# Side-chain swaps in a minibinder against ribosomal protein uL24

The binder covers a surface of the bacterial large ribosomal subunit protein uL24 made of strands and adjoining loops, where exposed hydrophobic side chains lie among several lysines. The binder is a 77-residue miniprotein with three helices. All structures and binding outcomes here are computed, and none has been measured in an experiment.

Target: MRIKKGDTVLVIAGKNKGTKGDVLVAFPKDGKVLVSGVNVVTKHVKKTAEAAGQKIQKELPIDVSNVMLLDGEGKVSRVKYSENEKGKKVRVFTTTQKEVVENFKKA

Starting binder: GGPSEDELRERAERLFLRYMAAMDDDEKQKELARELLEALEELGDKEIFESYAEVVIEVLGEDIEREFNEVFRRVFQ

Each design makes one swap in the best design so far, initially the starting binder. A swap carries forward only where stated.

1. Assuming the binder acquires E58R, the complex is predicted to be far less stable. In helix 3, the glutamate lies against target K58 and forms a salt bridge with it. With arginine, no reliable binding arrangement emerges, probably because an attractive charge pair becomes a repulsive one.

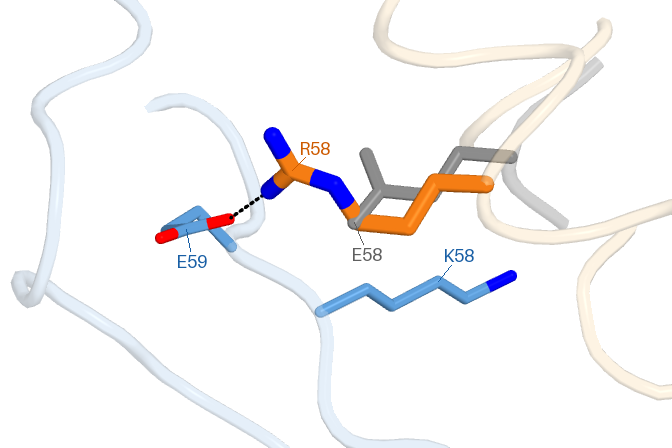
E58R beside target K58 and E59, with the old side chain gray, the new one orange and target residues blue. Here and below, any dashes link polar atoms that lie close in one sampled model; the text follows the consensus of the predictions, so the two can differ.

2. When F16E is applied, binding should weaken greatly. The helix 1 phenylalanine rests on target V25 and F27, whereas the variant has no dependable placement. Covering this hydrophobic patch with a carboxylate would likely cost hydration without supplying a charge partner.

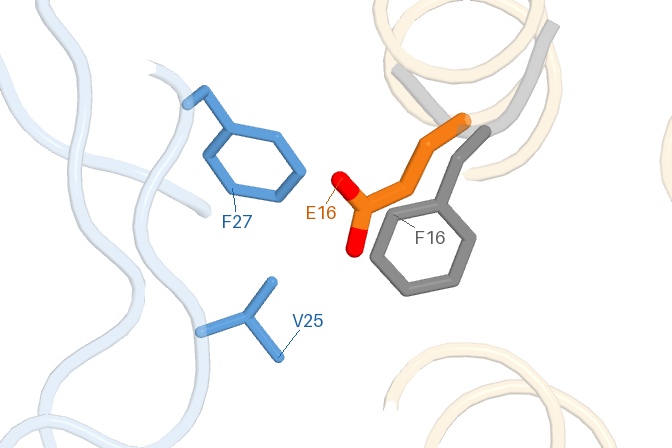
F16E, overlaid on the earlier design's pose, with target V25 and F27.

3. The design with V59Y is predicted to fall far short of the best design so far. The helix 3 valine nestles against target K43, I56 and K58. Tyrosine leaves the docking uncertain, which suggests too little room for a large ring.

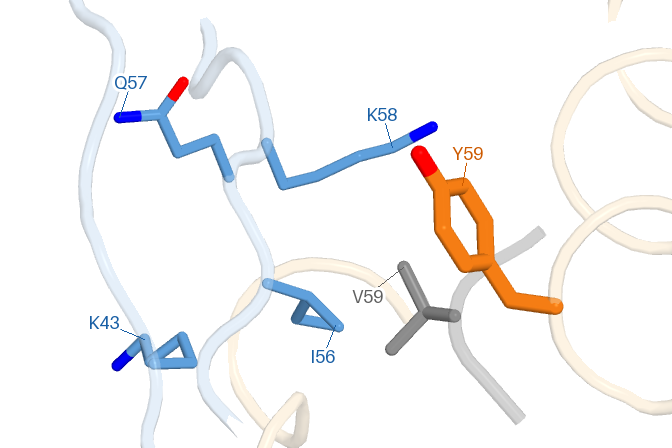
V59Y among target K43, I56 and K58.

4. With E13G, the binder's predicted affinity falls. The helix 1 glutamate contacts target F27 and K29 and hydrogen-bonds to the backbone of K29 and D30, despite the nearby negative charge of D30. Glycine only grazes F27. Binder L17 gains target K32, but F16 and Y52 lose target V25, and S51 loses target K5. The glutamate thus seems to help position the whole binder.

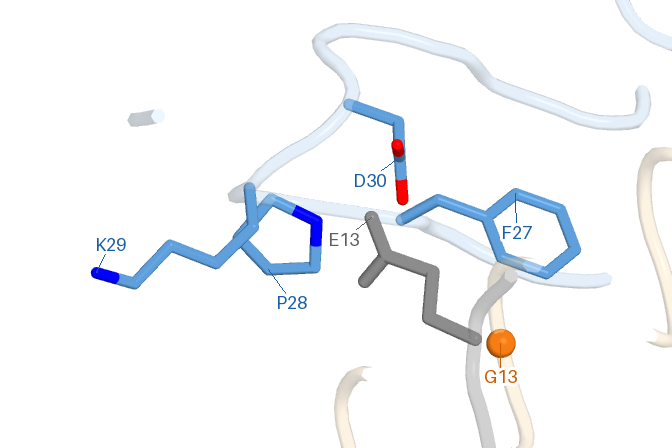
E13G beside target F27, K29 and D30.

5. Should the binder take on Y52M, a less stable complex is expected. The helix 3 tyrosine covers target V25 and F27, while methionine merely brushes V25. Although binder F16 picks up target L34, E13 loses its backbone hydrogen bonds. The broad ring may support the neighbouring loop contact as well as its own.

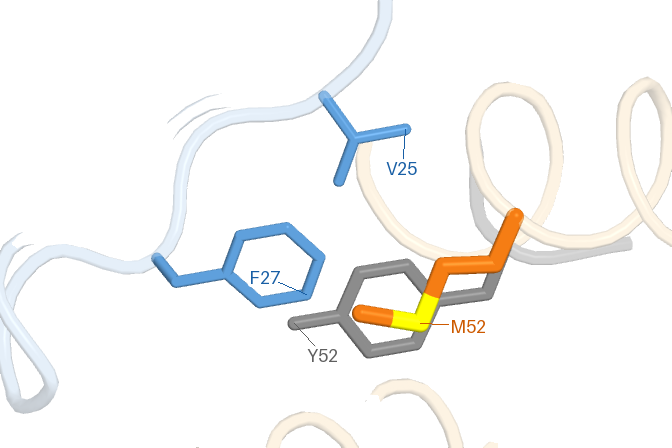
Y52M with target V25 and F27.

6. Once M20I is introduced, binding should weaken sharply. The helix 1 methionine sits against target L34, L60 and P61, and isoleucine yields no convincing complex. Both are hydrophobic, so shape is the likely cause: a shorter, β-branched side chain may be unable to follow the same path.

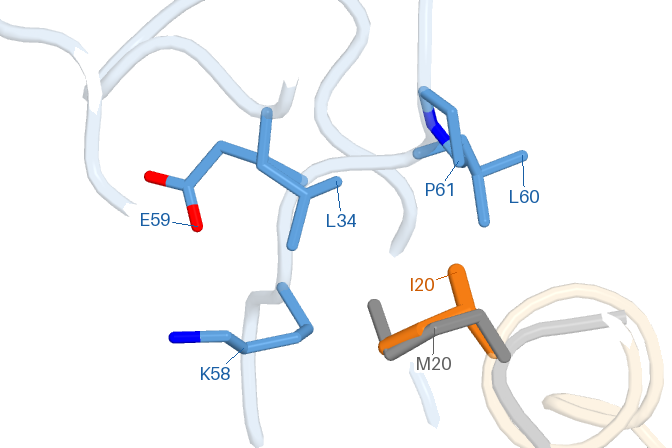
M20I with target L34, L60 and P61.

7. The design with S51D is predicted to outperform the best design so far. In helix 3, serine hydrogen-bonds to target K5, whereas aspartate lies against that lysine and forms a salt bridge. The added attraction plausibly outweighs the loss of contact between binder F16 and target V25. S51D is carried forward.

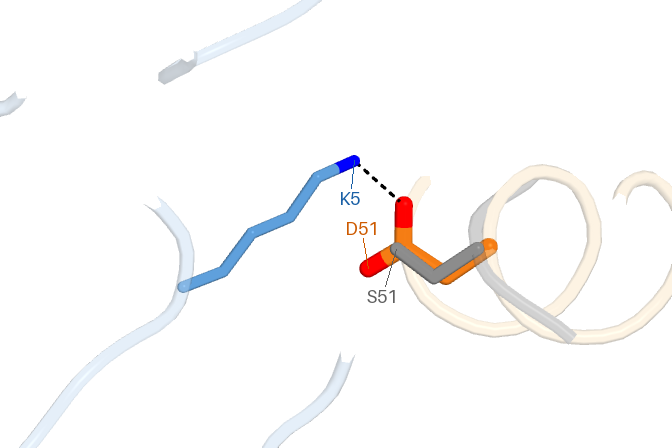
S51D next to target K5.

8. Through E13W, the binder's computed affinity drops steeply. The glutamate's grip on the backbone of target K29 and D30 gives way to an unresolved binding mode. Tryptophan cannot accept hydrogen bonds as a carboxylate does, and its bulk may explain why it fares worse than glycine.

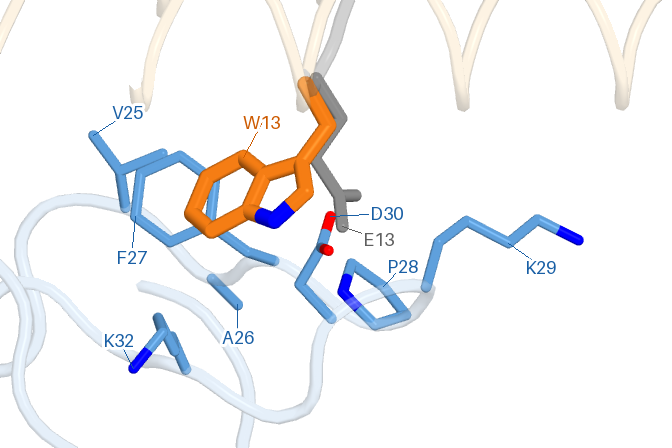
E13W, overlaid on the earlier design's pose, with target F27, K29 and D30.

9. If the binder acquires M23L, the modelled complex is less stable. This loop methionine contacts target K43 and K58 and hydrogen-bonds to K43 through its backbone. Leucine keeps the K43 interactions but trades K58 for V41 and L60, and binder E58 also stops packing against K58. The new hydrophobic contacts apparently do not repay the loosened hold on that lysine.

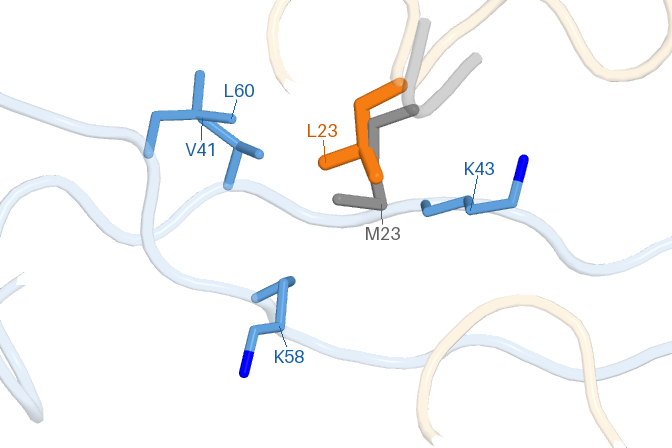
M23L among target V41, K43, K58 and L60.

10. When L17P is applied, binding is expected to weaken greatly. In the best design so far, this leucine touches target F27, D30, K32 and P61. The proline variant finds no credible position, perhaps because proline lacks a backbone amide hydrogen and distorts helix 1.

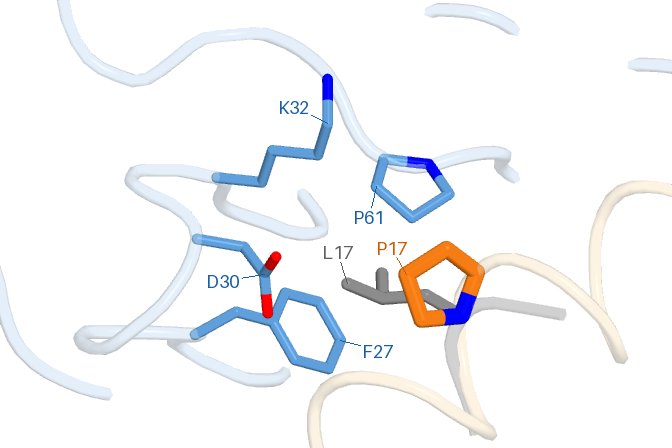
L17P, overlaid on the earlier design's pose, with target F27, D30, K32 and P61.

11. The L17F design is predicted to trail the best design so far by a wide margin. Phenylalanine touches the same target residues as leucine, and contacts appear elsewhere, including a salt bridge from binder E10 to target K29. However, binder E13 loses its hydrogen bonds to the backbone of K29 and D30. The rigid ring may push helix 1 away from that loop.

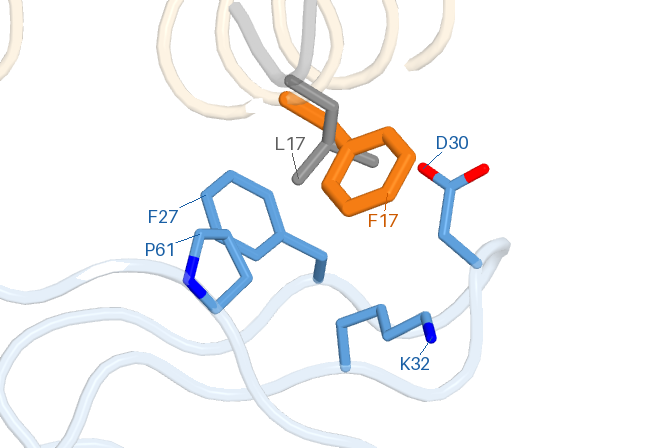
L17F with target F27, D30, K32 and P61.

12. With L17K, predicted affinity falls a long way. Leucine's seat against target F27 and P61 is replaced by no well-defined interface. Although target D30 could offer a charge partner, lysine would bring its positive charge near hydrophobic surface and target K32, which is probably unfavourable.

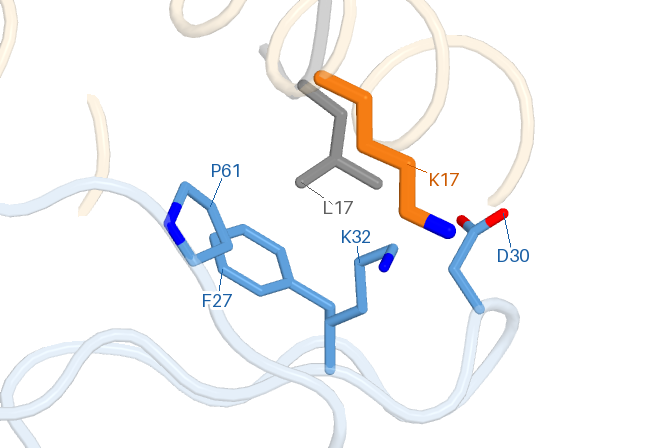
L17K, overlaid on the earlier design's pose, with target F27, D30, K32 and P61.

13. Assuming the binder acquires Q29Y, the complex should be much less stable. The helix 2 glutamine hydrogen-bonds to target K43, and with tyrosine the binder cannot be placed with confidence. A stiff ring may fail to reproduce the flexible amide's geometry while crowding the other binder residues around K43.

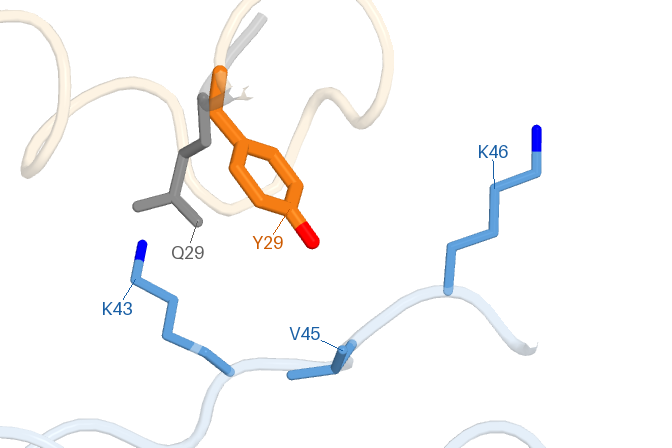
Q29Y near target K43, V45 and K46.

14. When D6F is made, binding should weaken. This helix 1 aspartate only skims target K29 in the best design so far, and phenylalanine makes no lasting target contact. The contacts explain little, though losing a negative charge near the lysine may matter.

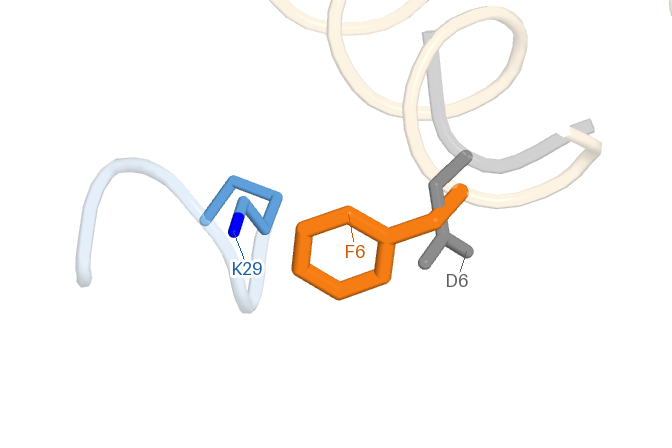
D6F near target K29.

15. The design with E13H is predicted to rank far below the best design so far. Where glutamate engages the backbone of target K29 and D30, histidine gives no trustworthy docking. With glycine and tryptophan, this suggests a need for the carboxylate's reach and hydrogen bonding, with rings tolerated least.

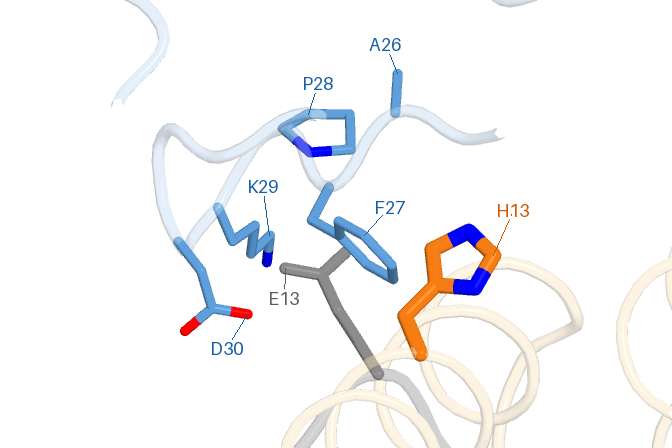
E13H beside target F27, K29 and D30.

16. Through L17M, the binder's predicted affinity holds about steady. Methionine retains leucine's contacts with target F27, D30, K32 and P61. Binder D6 gains a salt bridge to target K29 and binder D26 packs against target K43, without a net benefit. Unlike proline, phenylalanine or lysine, a flexible aliphatic substitute seems to fit. Leucine stays.

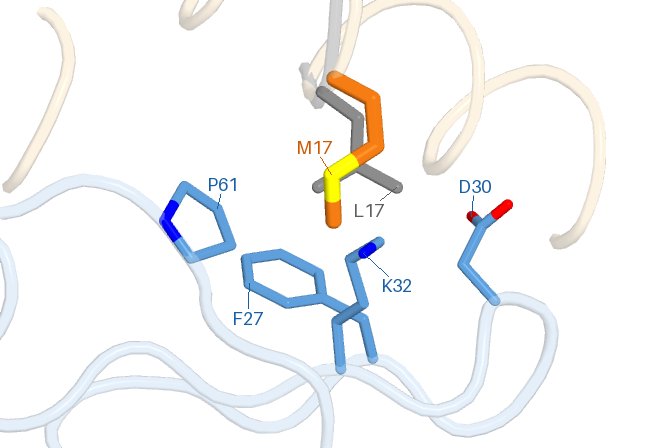
L17M with target F27, D30, K32 and P61.

17. If the binder acquires F16M, the complex is expected to be more stable. Both side chains rest on target F27, and binder D6 regains its salt bridge to target K29. That bridge also appears with L17M, to no advantage, so it is an incomplete explanation. Methionine preserves the hydrophobic character that glutamate removes and may settle more easily than a ring. F16M is carried forward alongside S51D.

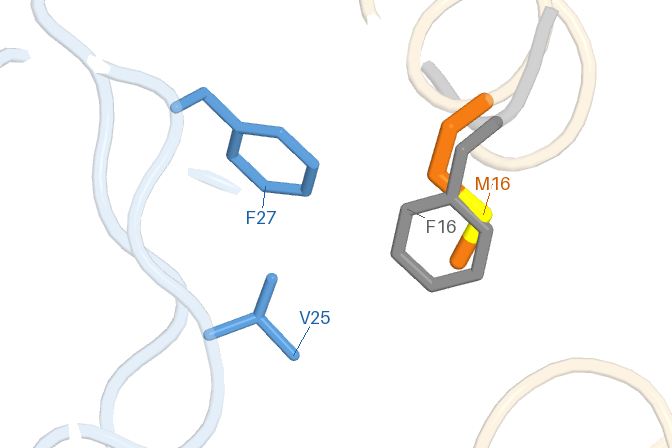
F16M with target V25 and F27.

18. Once E47F is applied, binding should weaken severely. The helix 3 glutamate has no persistent target contact, yet the variant lacks a reliable bound arrangement. The contacts do not explain this, although an exposed aromatic group or a lost negative charge could contribute.

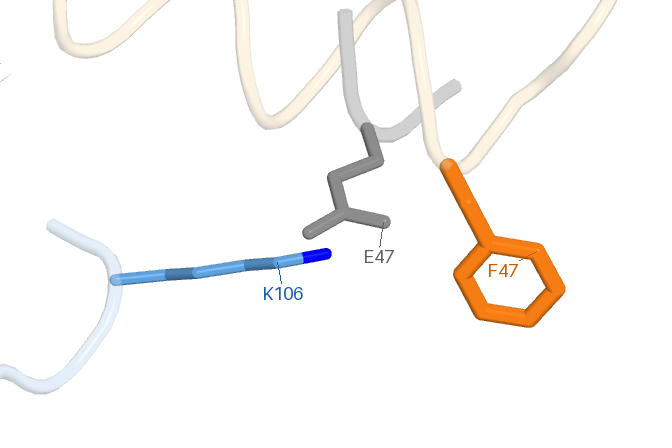
E47F, overlaid on the earlier design's pose, with target K106.

19. The V55A design is predicted to lag far behind the best design so far. The helix 3 valine lightly touches target V25, L34 and K58, while alanine keeps only a faint contact with K58. Binder L17 gains target K32, but binder E58 no longer packs against K58. Valine may fill space that supports its neighbours.

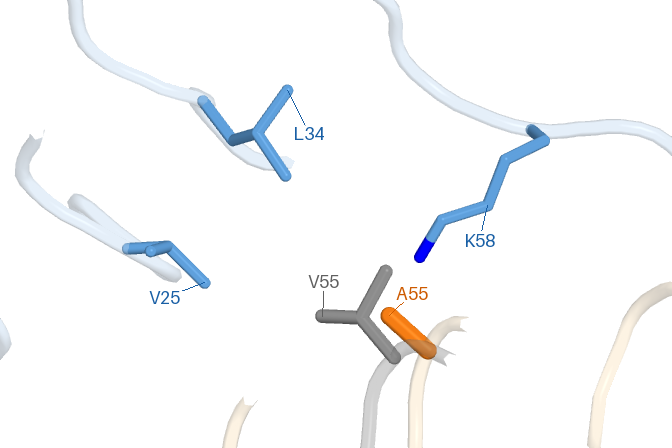
V55A with target V25, L34 and K58.

The best design overall combines S51D and F16M, and is predicted to bind far better than the starting binder.

Final binder: GGPSEDELRERAERLMLRYMAAMDDDEKQKELARELLEALEELGDKEIFEDYAEVVIEVLGEDIEREFNEVFRRVFQ

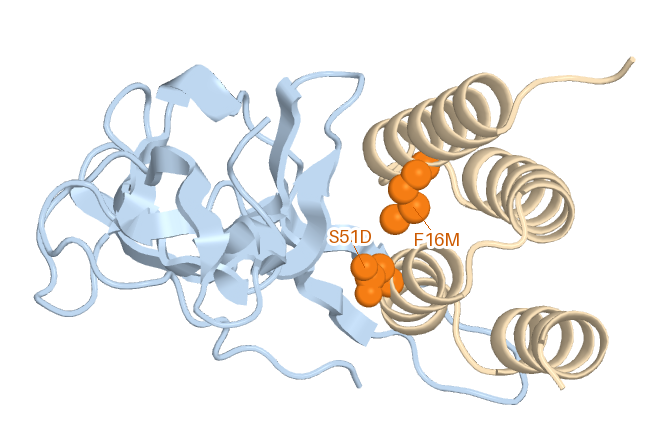
The final complex, with the target pale blue, the binder pale orange and the swapped side chains M16 and D51 as orange spheres.

The predictions favour a closely fitted hydrophobic centre over target V25, F27, L34, L60 and P61. On the binder, this means methionine at 16 and 20, leucine or methionine at 17, and tyrosine at 52. Methionine at 23 and valines at 55 and 59 suit the region around target K43 and K58.

Around this centre, the predictions favour acidic binder residues facing target lysines: D6 with K29, D26 with K43, D51 with K5 and E58 with K58. Binder Q29 adds a hydrogen bond to K43, and E13 anchors the backbone of the target's K29–D30 loop. The changes to avoid are charge at binder positions 16 or 17, positive charge at 58, proline at 17, β-branching at 20, trimming at 13 or 55, and rings at 6, 13, 17, 29, 47 or 59.